# Substitutions in a minibinder against a polymerase beta nucleotidyltransferase domain protein

The target is a polymerase beta nucleotidyltransferase domain-containing protein from Candidatus Ratteibacteria.

Target sequence: MKEKERELLEELKIAFAKERDIIALYLFGSATTNLFSTHSDIDLAILLEEPFNYRRTLLLSAQASLILKKDNIDLLALNTTPLFLTYRILREGKLLFCQDEEILSNFVESILQQYFDFKPDLESYYQDFQYSFKKAYGNR

Starting minibinder sequence: MSELEKVLEEFTEEQLEEYEEFMEEVEEDGEDPEEVKEFLEEALKELLEEYGLTPQIAAIMLRKMIRRLKEIRNQ

Predicted complex (target, then binder):
Amino acid sequence: MKEKERELLEELKIAFAKERDIIALYLFGSATTNLFSTHSDIDLAILLEEPFNYRRTLLLSAQASLILKKDNIDLLALNTTPLFLTYRILREGKLLFCQDEEILSNFVESILQQYFDFKPDLESYYQDFQYSFKKAYGNR
Amino acid sequence: MSELEKVLEEFTEEQLEEYEEFMEEVEEDGEDPEEVKEFLEEALKELLEEYGLTPQIAAIMLRKMIRRLKEIRNQ
Repeated sequence: MKEKERELLEELKIAFAKERDIIALYLFGSATTNLFSTHSDIDLAILLEEPFNYRRTLLLSAQASLILKKDNIDLLALNTTPLFLTYRILREGKLLFCQDEEILSNFVESILQQYFDFKPDLESYYQDFQYSFKKAYGNR
Repeated sequence: MSELEKVLEEFTEEQLEEYEEFMEEVEEDGEDPEEVKEFLEEALKELLEEYGLTPQIAAIMLRKMIRRLKEIRNQ
């Protein structure tokens, strides 16, 4: 990561930490971006306090784009991200900050319980999930 | 280095003091601190090795586990 990008990312962390409804902010790898992105090396995910609406994520995405001086910053809300992608972000992403560990840990437990308790069925769900994920995002 | 020791490296000094206080309370209650550490070690191995979670997340989960153990012990 270039030094200038690191400095802007720090500014983003500071700005987003002032938003009390942002429970956690994640940075995750460009491998996912290279499959679906044209210009961004930075993928961001957030865990939001509920209730929230889609317009909140659009506002935060626009704020991230302004702070990072990049077009096309998309924020994923972990709250509504498909289970497979959420679990991948938890394993491969870097947690930039967390403002409420109880909410984040409860979320992580929920993801692990869903993933672990249905392990024999996850191979079947995984095939259906990949199909549903491509159906939801493949029309980009 | 054990998985517990790796995860404790993610703790702040204040969080480490809370962990050590918990372990002292375990011993004062007549429980074996090594049995508690073995329980925590096995849980952390599962989080880190089987589920592939990061040490940052595992540290948050460890602190949650300790809070739960304190609640159970205080009932």

All structures and binding outcomes here come from computer prediction, and none has been measured experimentally.

## The end of helix 3 and the adjoining loop

The first trial puts phenylalanine in place of the binder's Tyr51. The variant is predicted to bind about as well as the template, meaning the best design so far, which for now is the starting sequence. Tyr51, in helix 3, lies against the target's Leu112 and Phe116 and makes a backbone hydrogen bond to its Tyr87. Phenylalanine preserves all of this and also reaches target Phe118, so the hydroxyl appears dispensable. With no clear gain, tyrosine stays.

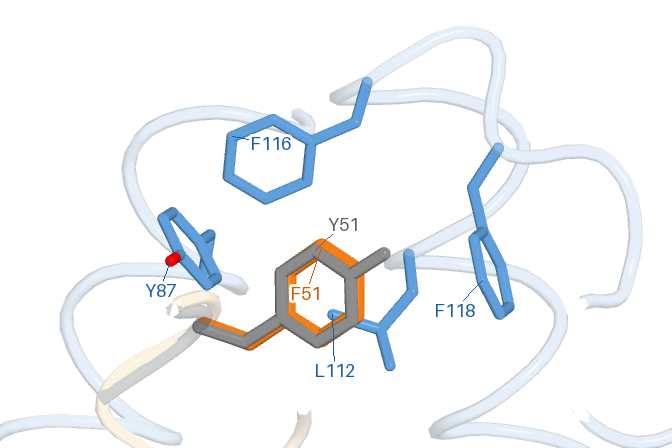
Phenylalanine (orange) in place of Tyr51 (gray), with target Tyr87, Leu112, Phe116 and Phe118 in blue, the colours used in all close-ups. Dashes in these pictures mark polar contacts in a single prediction; only those that persist from model to model count as bonds in the text.

With threonine in place of Leu53, the binder is predicted to bind far worse. This loop leucine rests on the target's Leu90 and Leu112, whereas the variant has no reliable placement on the target. Threonine is shorter and partly polar, and probably cannot cover these hydrophobic side chains. Leucine is kept.

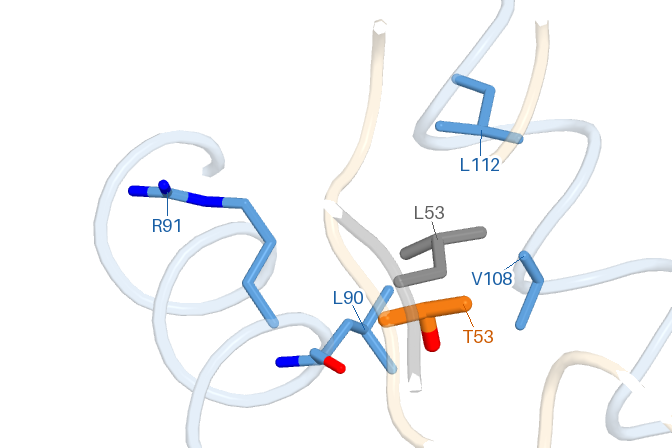
Threonine in place of Leu53, overlaid on the template's pose near target Leu90, Arg91, Val108 and Leu112.

## Helix 4 and a position in helix 2

Asparagine in place of Met61 gives a design that is predicted to bind worse. From helix 4, the long, flexible methionine lies across Ser105, Val108 and Glu109 of a target helix. Asparagine only grazes them, and the salt bridge from binder Lys64 to target Glu102 disappears. A short amide seems a poor replacement for this nonpolar bulk, and the template is unchanged.

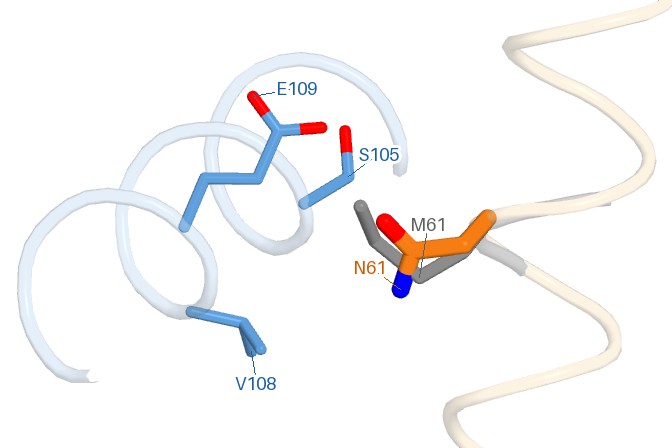
Asparagine in place of Met61, beside target Ser105, Val108 and Glu109.

Next comes alanine in place of Arg68, which leaves predicted binding essentially unchanged. In this template the arginine, also in helix 4, merely brushes the target's Glu109, and alanine makes no lasting contact. There is apparently little to lose here, but nothing is gained either, so arginine remains.

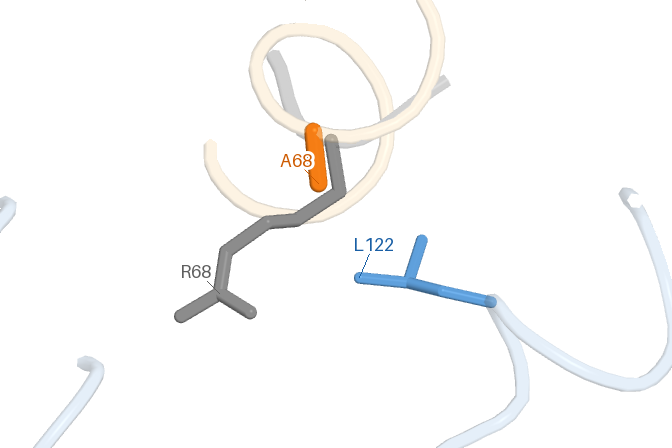
Alanine in place of Arg68, with target Leu122.

With valine in place of Ile57, the design is predicted to bind worse. Both side chains meet the target's Val108 from helix 4, and the variant even adds a contact between binder Leu69 and target Tyr126. The contacts therefore do not explain the decline, though valine, one carbon smaller, may fill the space less completely. The substitution is dropped.

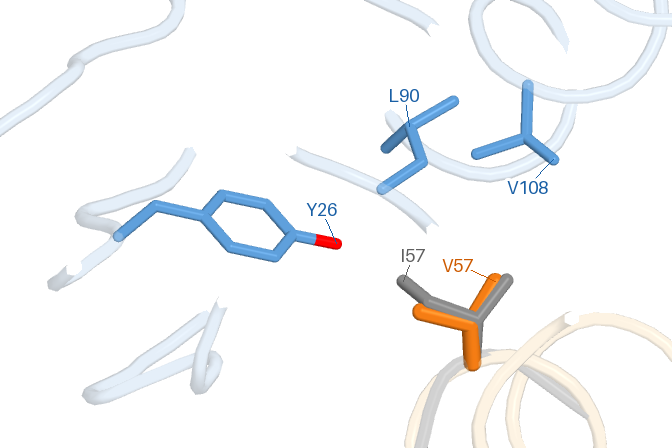
Valine in place of Ile57, among target Tyr26, Leu90 and Val108.

Asparagine in place of Gln15 is predicted to bind much like the template. The glutamine, in helix 2, only skims target Glu101, and the shorter amide has no persistent partner. The binder shifts and its Ala43 meets target Phe129, without a clear benefit. Position 15 looks peripheral and is left as it was.

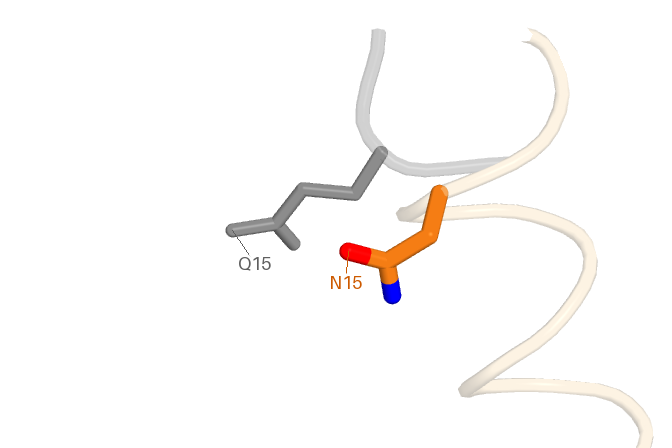
Asparagine in place of Gln15, with no target residue near enough to be drawn.

A binder with aspartate in place of Ile57 is predicted to bind far worse. Where isoleucine sat against the target's Val108, there is now a carboxylate, and no dependable pose emerges. Burying a charge against a hydrocarbon surface strips away its water without offering a partner, which is the likely problem. Isoleucine stays.

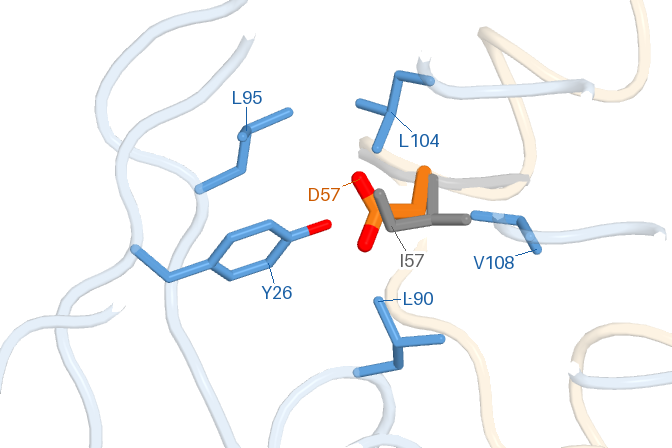
Aspartate in place of Ile57, overlaid on the template's pose near target Tyr26, Leu90, Leu95, Leu104 and Val108.

## The loop and the start of helix 4 together

This trial combines alanine in place of Leu53 with arginine in place of Ile57, and the pair is predicted to bind worse. The original residues cover the target's Leu90, Leu112 and Val108, but the variant docks differently. Its Ala53 and Arg57 both touch target Leu66, while the arginine forms a salt bridge with target Asp71 and a hydrogen bond to the backbone of target Ser65. These new contacts apparently do not make up for the hydrophobic patch left behind. The cost cannot be divided between the substitutions, and neither is kept.

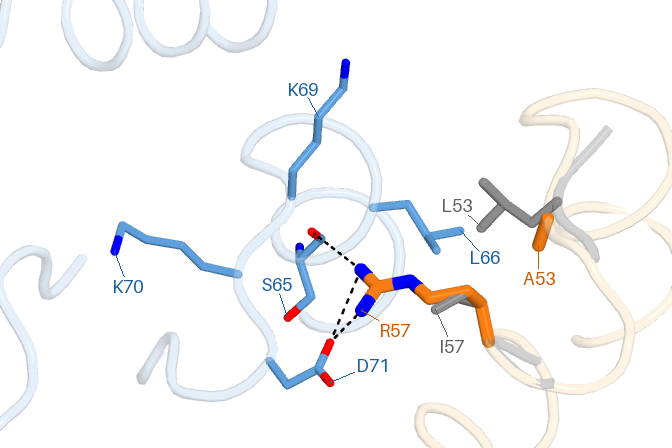
Alanine in place of Leu53 and arginine in place of Ile57, with target Ser65, Leu66, Lys69, Lys70 and Asp71.

Lysine in place of Gln56, together with threonine in place of Ile57, is predicted to bind far worse. In the template, Gln56 hydrogen-bonds to the backbone of Leu95, in a target strand, while Ile57 meets target Val108. The variant cannot be placed with any certainty. Changing the amide to a charge and making its neighbour smaller and more polar could each do harm, but this trial cannot separate them. Both are discarded.

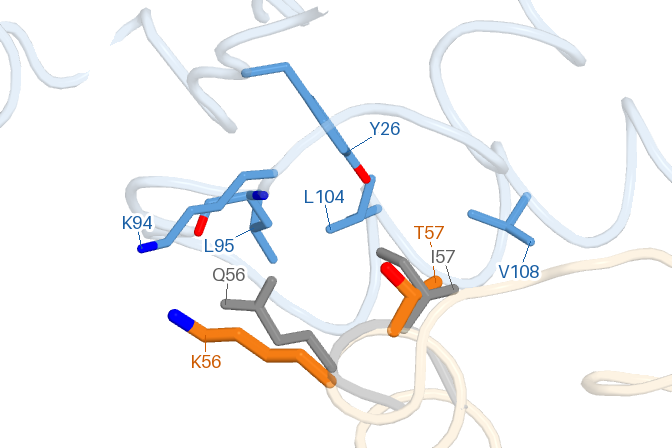
Lysine in place of Gln56 and threonine in place of Ile57, overlaid on the template's pose near target Tyr26, Lys94, Leu95, Leu104 and Val108.

## Along helices 3 and 4

With isoleucine in place of Phe39, the binder is predicted to bind better. The phenylalanine, in helix 3, has no stable contact with the target, whereas isoleucine lies against its Tyr125. Other contacts appear as well: binder Glu31 hydrogen-bonds to target Tyr126, binder Glu35 meets target Phe129, and binder Met65 meets target Leu122. The more compact side chain may let the binder settle against this aromatic-rich target helix. This variant becomes the template.

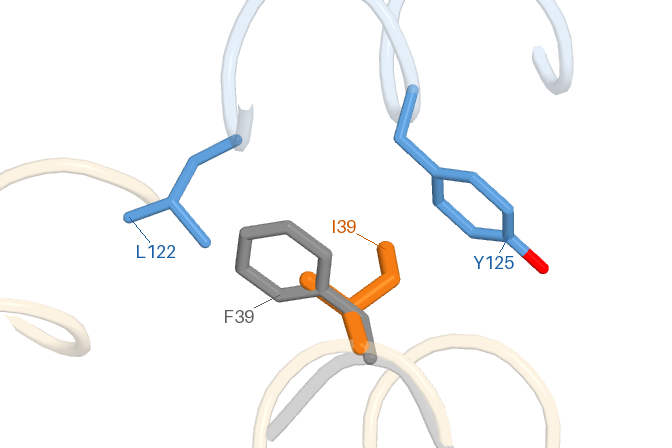
Isoleucine in place of Phe39, beside target Leu122 and Tyr125.

Lysine in place of Gln56, now tried alone, is predicted to bind far worse. The hydrogen bond to the backbone of target Leu95 is lost, and lysine makes only glancing contact with the target from Leu90 to Gly93. The binder shifts, gaining contacts with target Phe129 and Phe133 but losing others, including the hydrogen bond from its Glu31 to target Tyr126. Glutamine's neutral amide can both donate and accept hydrogen bonds, and it probably suits the strand's backbone in a way lysine does not. Glutamine is retained.

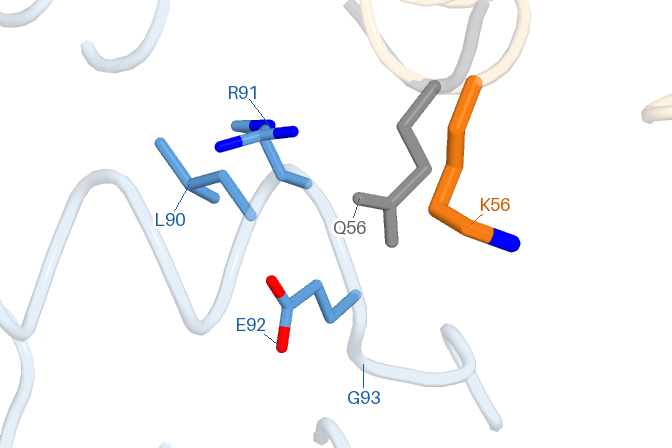
Lysine in place of Gln56, near target Leu90, Arg91, Glu92 and Gly93.

The next trial pairs asparagine in place of Lys64 with arginine in place of Ile72, and the result is predicted to bind better. Both positions are in helix 4. Asn64 still touches target Ser105 but gives up the lysine's hydrogen bond to Asn106 and salt bridge with Glu109. Arg72 exchanges isoleucine's packing against target Glu123 and Tyr126 for a salt bridge with Glu123, a natural partner for a positive charge. Elsewhere, binder Leu40 gains target Leu122, and binder Glu31 leaves target Phe129. Neither substitution is tested alone, so the credit is shared, and both enter the template.

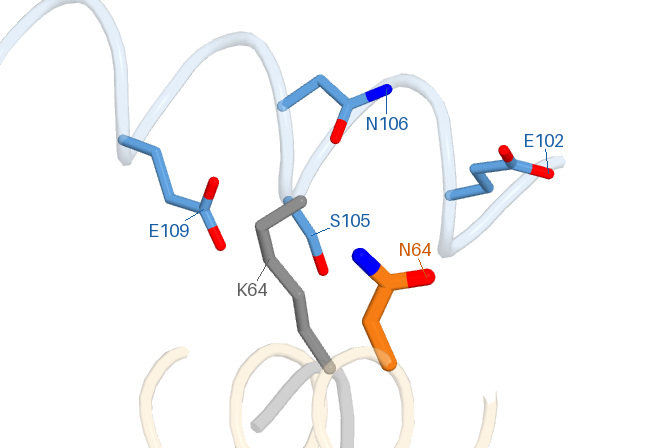
Asparagine in place of Lys64, with target Glu102, Ser105, Asn106 and Glu109.

Alanine in place of Leu53 combined with methionine in place of Gln56 is predicted to bind far worse. In the current template, Leu53 leans on target Val108 and Gln56 holds the backbone of target Leu95. The variant yields no trustworthy pose. Alanine removes most of the leucine's bulk and methionine lacks the amide, so either or both could be responsible. The template stands.

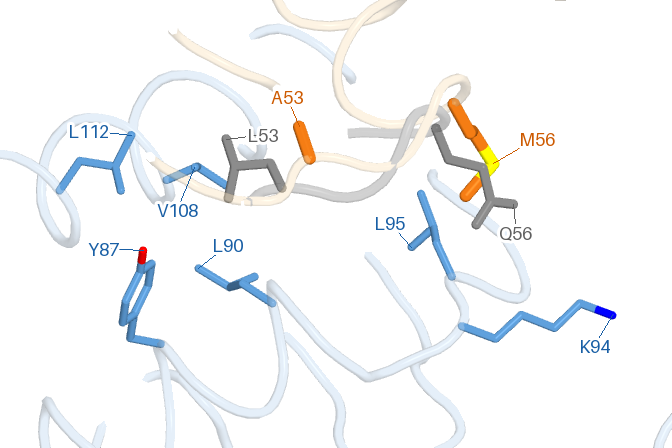
Alanine in place of Leu53 and methionine in place of Gln56, overlaid on the template's pose near target Tyr87, Leu90, Lys94, Leu95, Val108 and Leu112.

With leucine in place of Met65, the design is predicted to bind worse. Methionine reaches from helix 4 to the target's Leu122, but leucine makes no consistent contact. Binder Leu40 and Leu69 also lose Leu122, and binder Leu47 loses target Phe118, although binder Ala43 gains target Tyr125. Methionine's unbranched reach may be what lets this hydrophobic cluster close up, and it is kept.

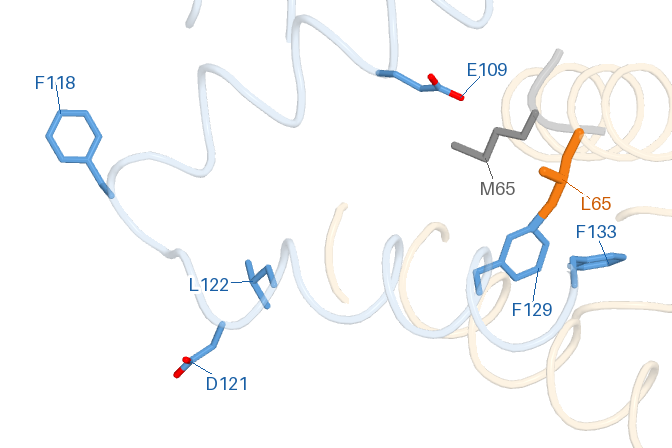
Leucine in place of Met65, with target Glu109, Phe118, Asp121, Leu122, Phe129 and Phe133.

Histidine in place of Arg68 produces a binder that is predicted to bind far worse. In this template, Arg68 hydrogen-bonds to target Asn106 and forms salt bridges with target Glu109 and Glu123. Histidine, shorter and mostly uncharged, only skirts Glu102 and Glu123. Binder Leu40 and Leu69 come away from target Leu122, while new contacts form with target Tyr126 and Phe129. Alanine was tolerated here earlier, when the arginine was hardly engaged. Arg68 now holds partners that Lys64 once held, so its importance has probably grown as the template changed. It stays.

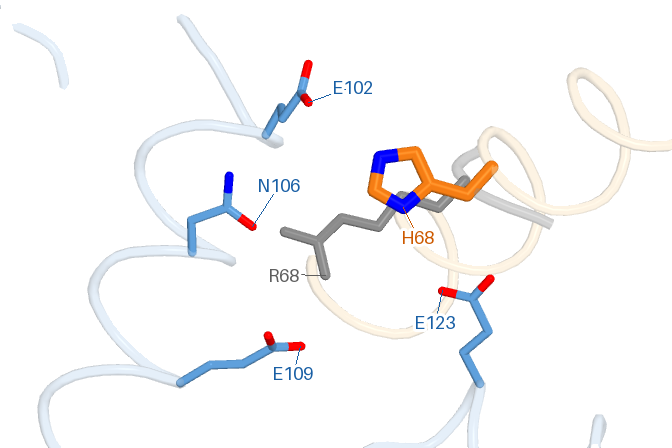
Histidine in place of Arg68, near target Glu102, Asn106, Glu109 and Glu123.

Valine in place of Glu35 is predicted to bind neither better nor worse. Either side chain rests on target Phe129 from helix 3. Binder Ala43 and Glu46 gain target Tyr125, and binder Arg68 hydrogen-bonds to the backbone of target Pro120. However, binder Leu69 loses target Tyr126, and the salt bridge from binder Arg72 to target Glu123 breaks. These changes may cancel out, and glutamate is retained.

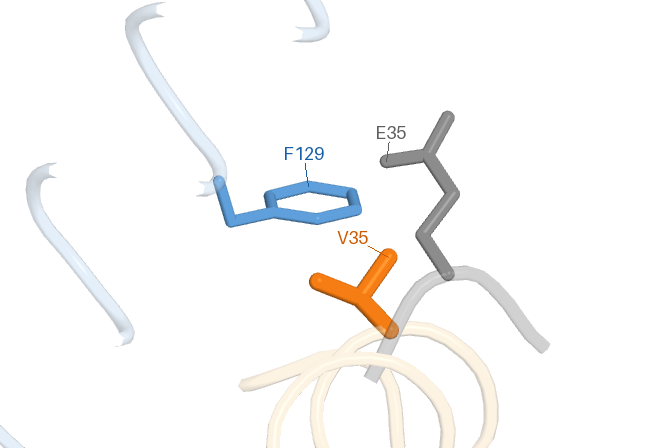
Valine in place of Glu35, beside target Phe129.

With leucine in place of Ile57, the binder is predicted to bind better. Isoleucine meets only the target's Val108, while leucine also reaches its Leu90 and Leu104, and binder Gln56 now nestles against target Leu95. Leucine has the same size as isoleucine but branches farther from the backbone, which seems to fill this hydrophobic patch more fully. That reading also fits the poorer predictions for valine and aspartate. Leucine joins the template.

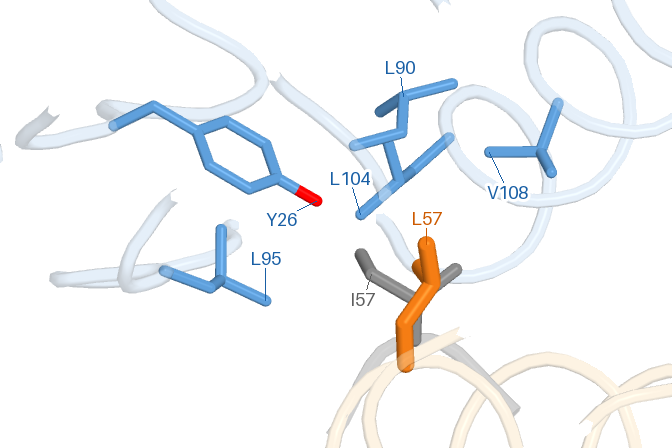
Leucine in place of Ile57, among target Tyr26, Leu90, Leu95, Leu104 and Val108.

## The whole interface

The best design overall carries Ile39, Leu57, Asn64 and Arg72. It is predicted to bind far better than the starting minibinder, and its interface is modelled with confidence.

Final sequence: MSELEKVLEEFTEEQLEEYEEFMEEVEEDGEDPEEVKEILEEALKELLEEYGLTPQLAAIMLRNMIRRLKERRNQ

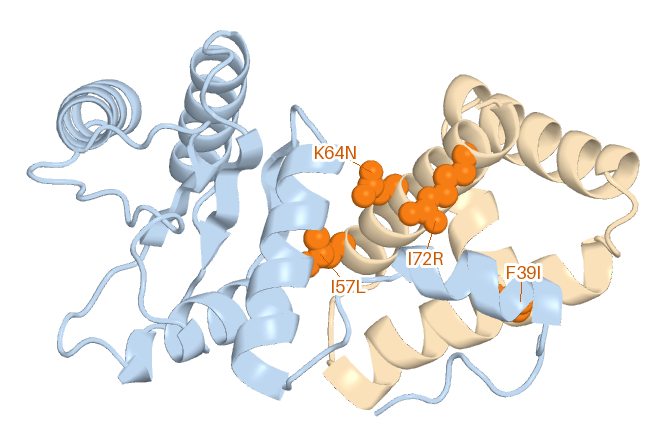
The final complex, with the target in pale blue, the binder in pale orange and the side chains that differ from the start as orange spheres.

The predictions favor well-fitted nonpolar side chains over the target's Leu90, Leu104, Val108 and Leu112: leucine at binder position 57, methionine at 61 and an aromatic ring at 51. They also favor keeping Leu53, although it is not among the final model's steady contacts. Beside the target's strand at Leu95, glutamine is preferred at binder position 56.

On the target helix bearing Leu122, Tyr125, Tyr126 and Phe129, the predictions favor isoleucine over phenylalanine at binder position 39, accompanied by the binder's Val36, Ala43 and Leu69. Methionine is preferred to leucine at 65, though it too lacks a steady contact in the final model.

The target's acidic residues are met by arginines, with binder Arg63, Arg67 and Arg68 pairing with Glu101, Glu102 and Glu109 respectively. Only position 68 of these is tested. Asn64 and Arg72 are favored as a pair, although the Arg72 salt bridge is not a steady feature of the final model.

The predictions argue against smaller or polar side chains at binder positions 53, 57 and 61, against lysine at 56, and against histidine at 68 once the arginine there is engaged with the target's glutamates.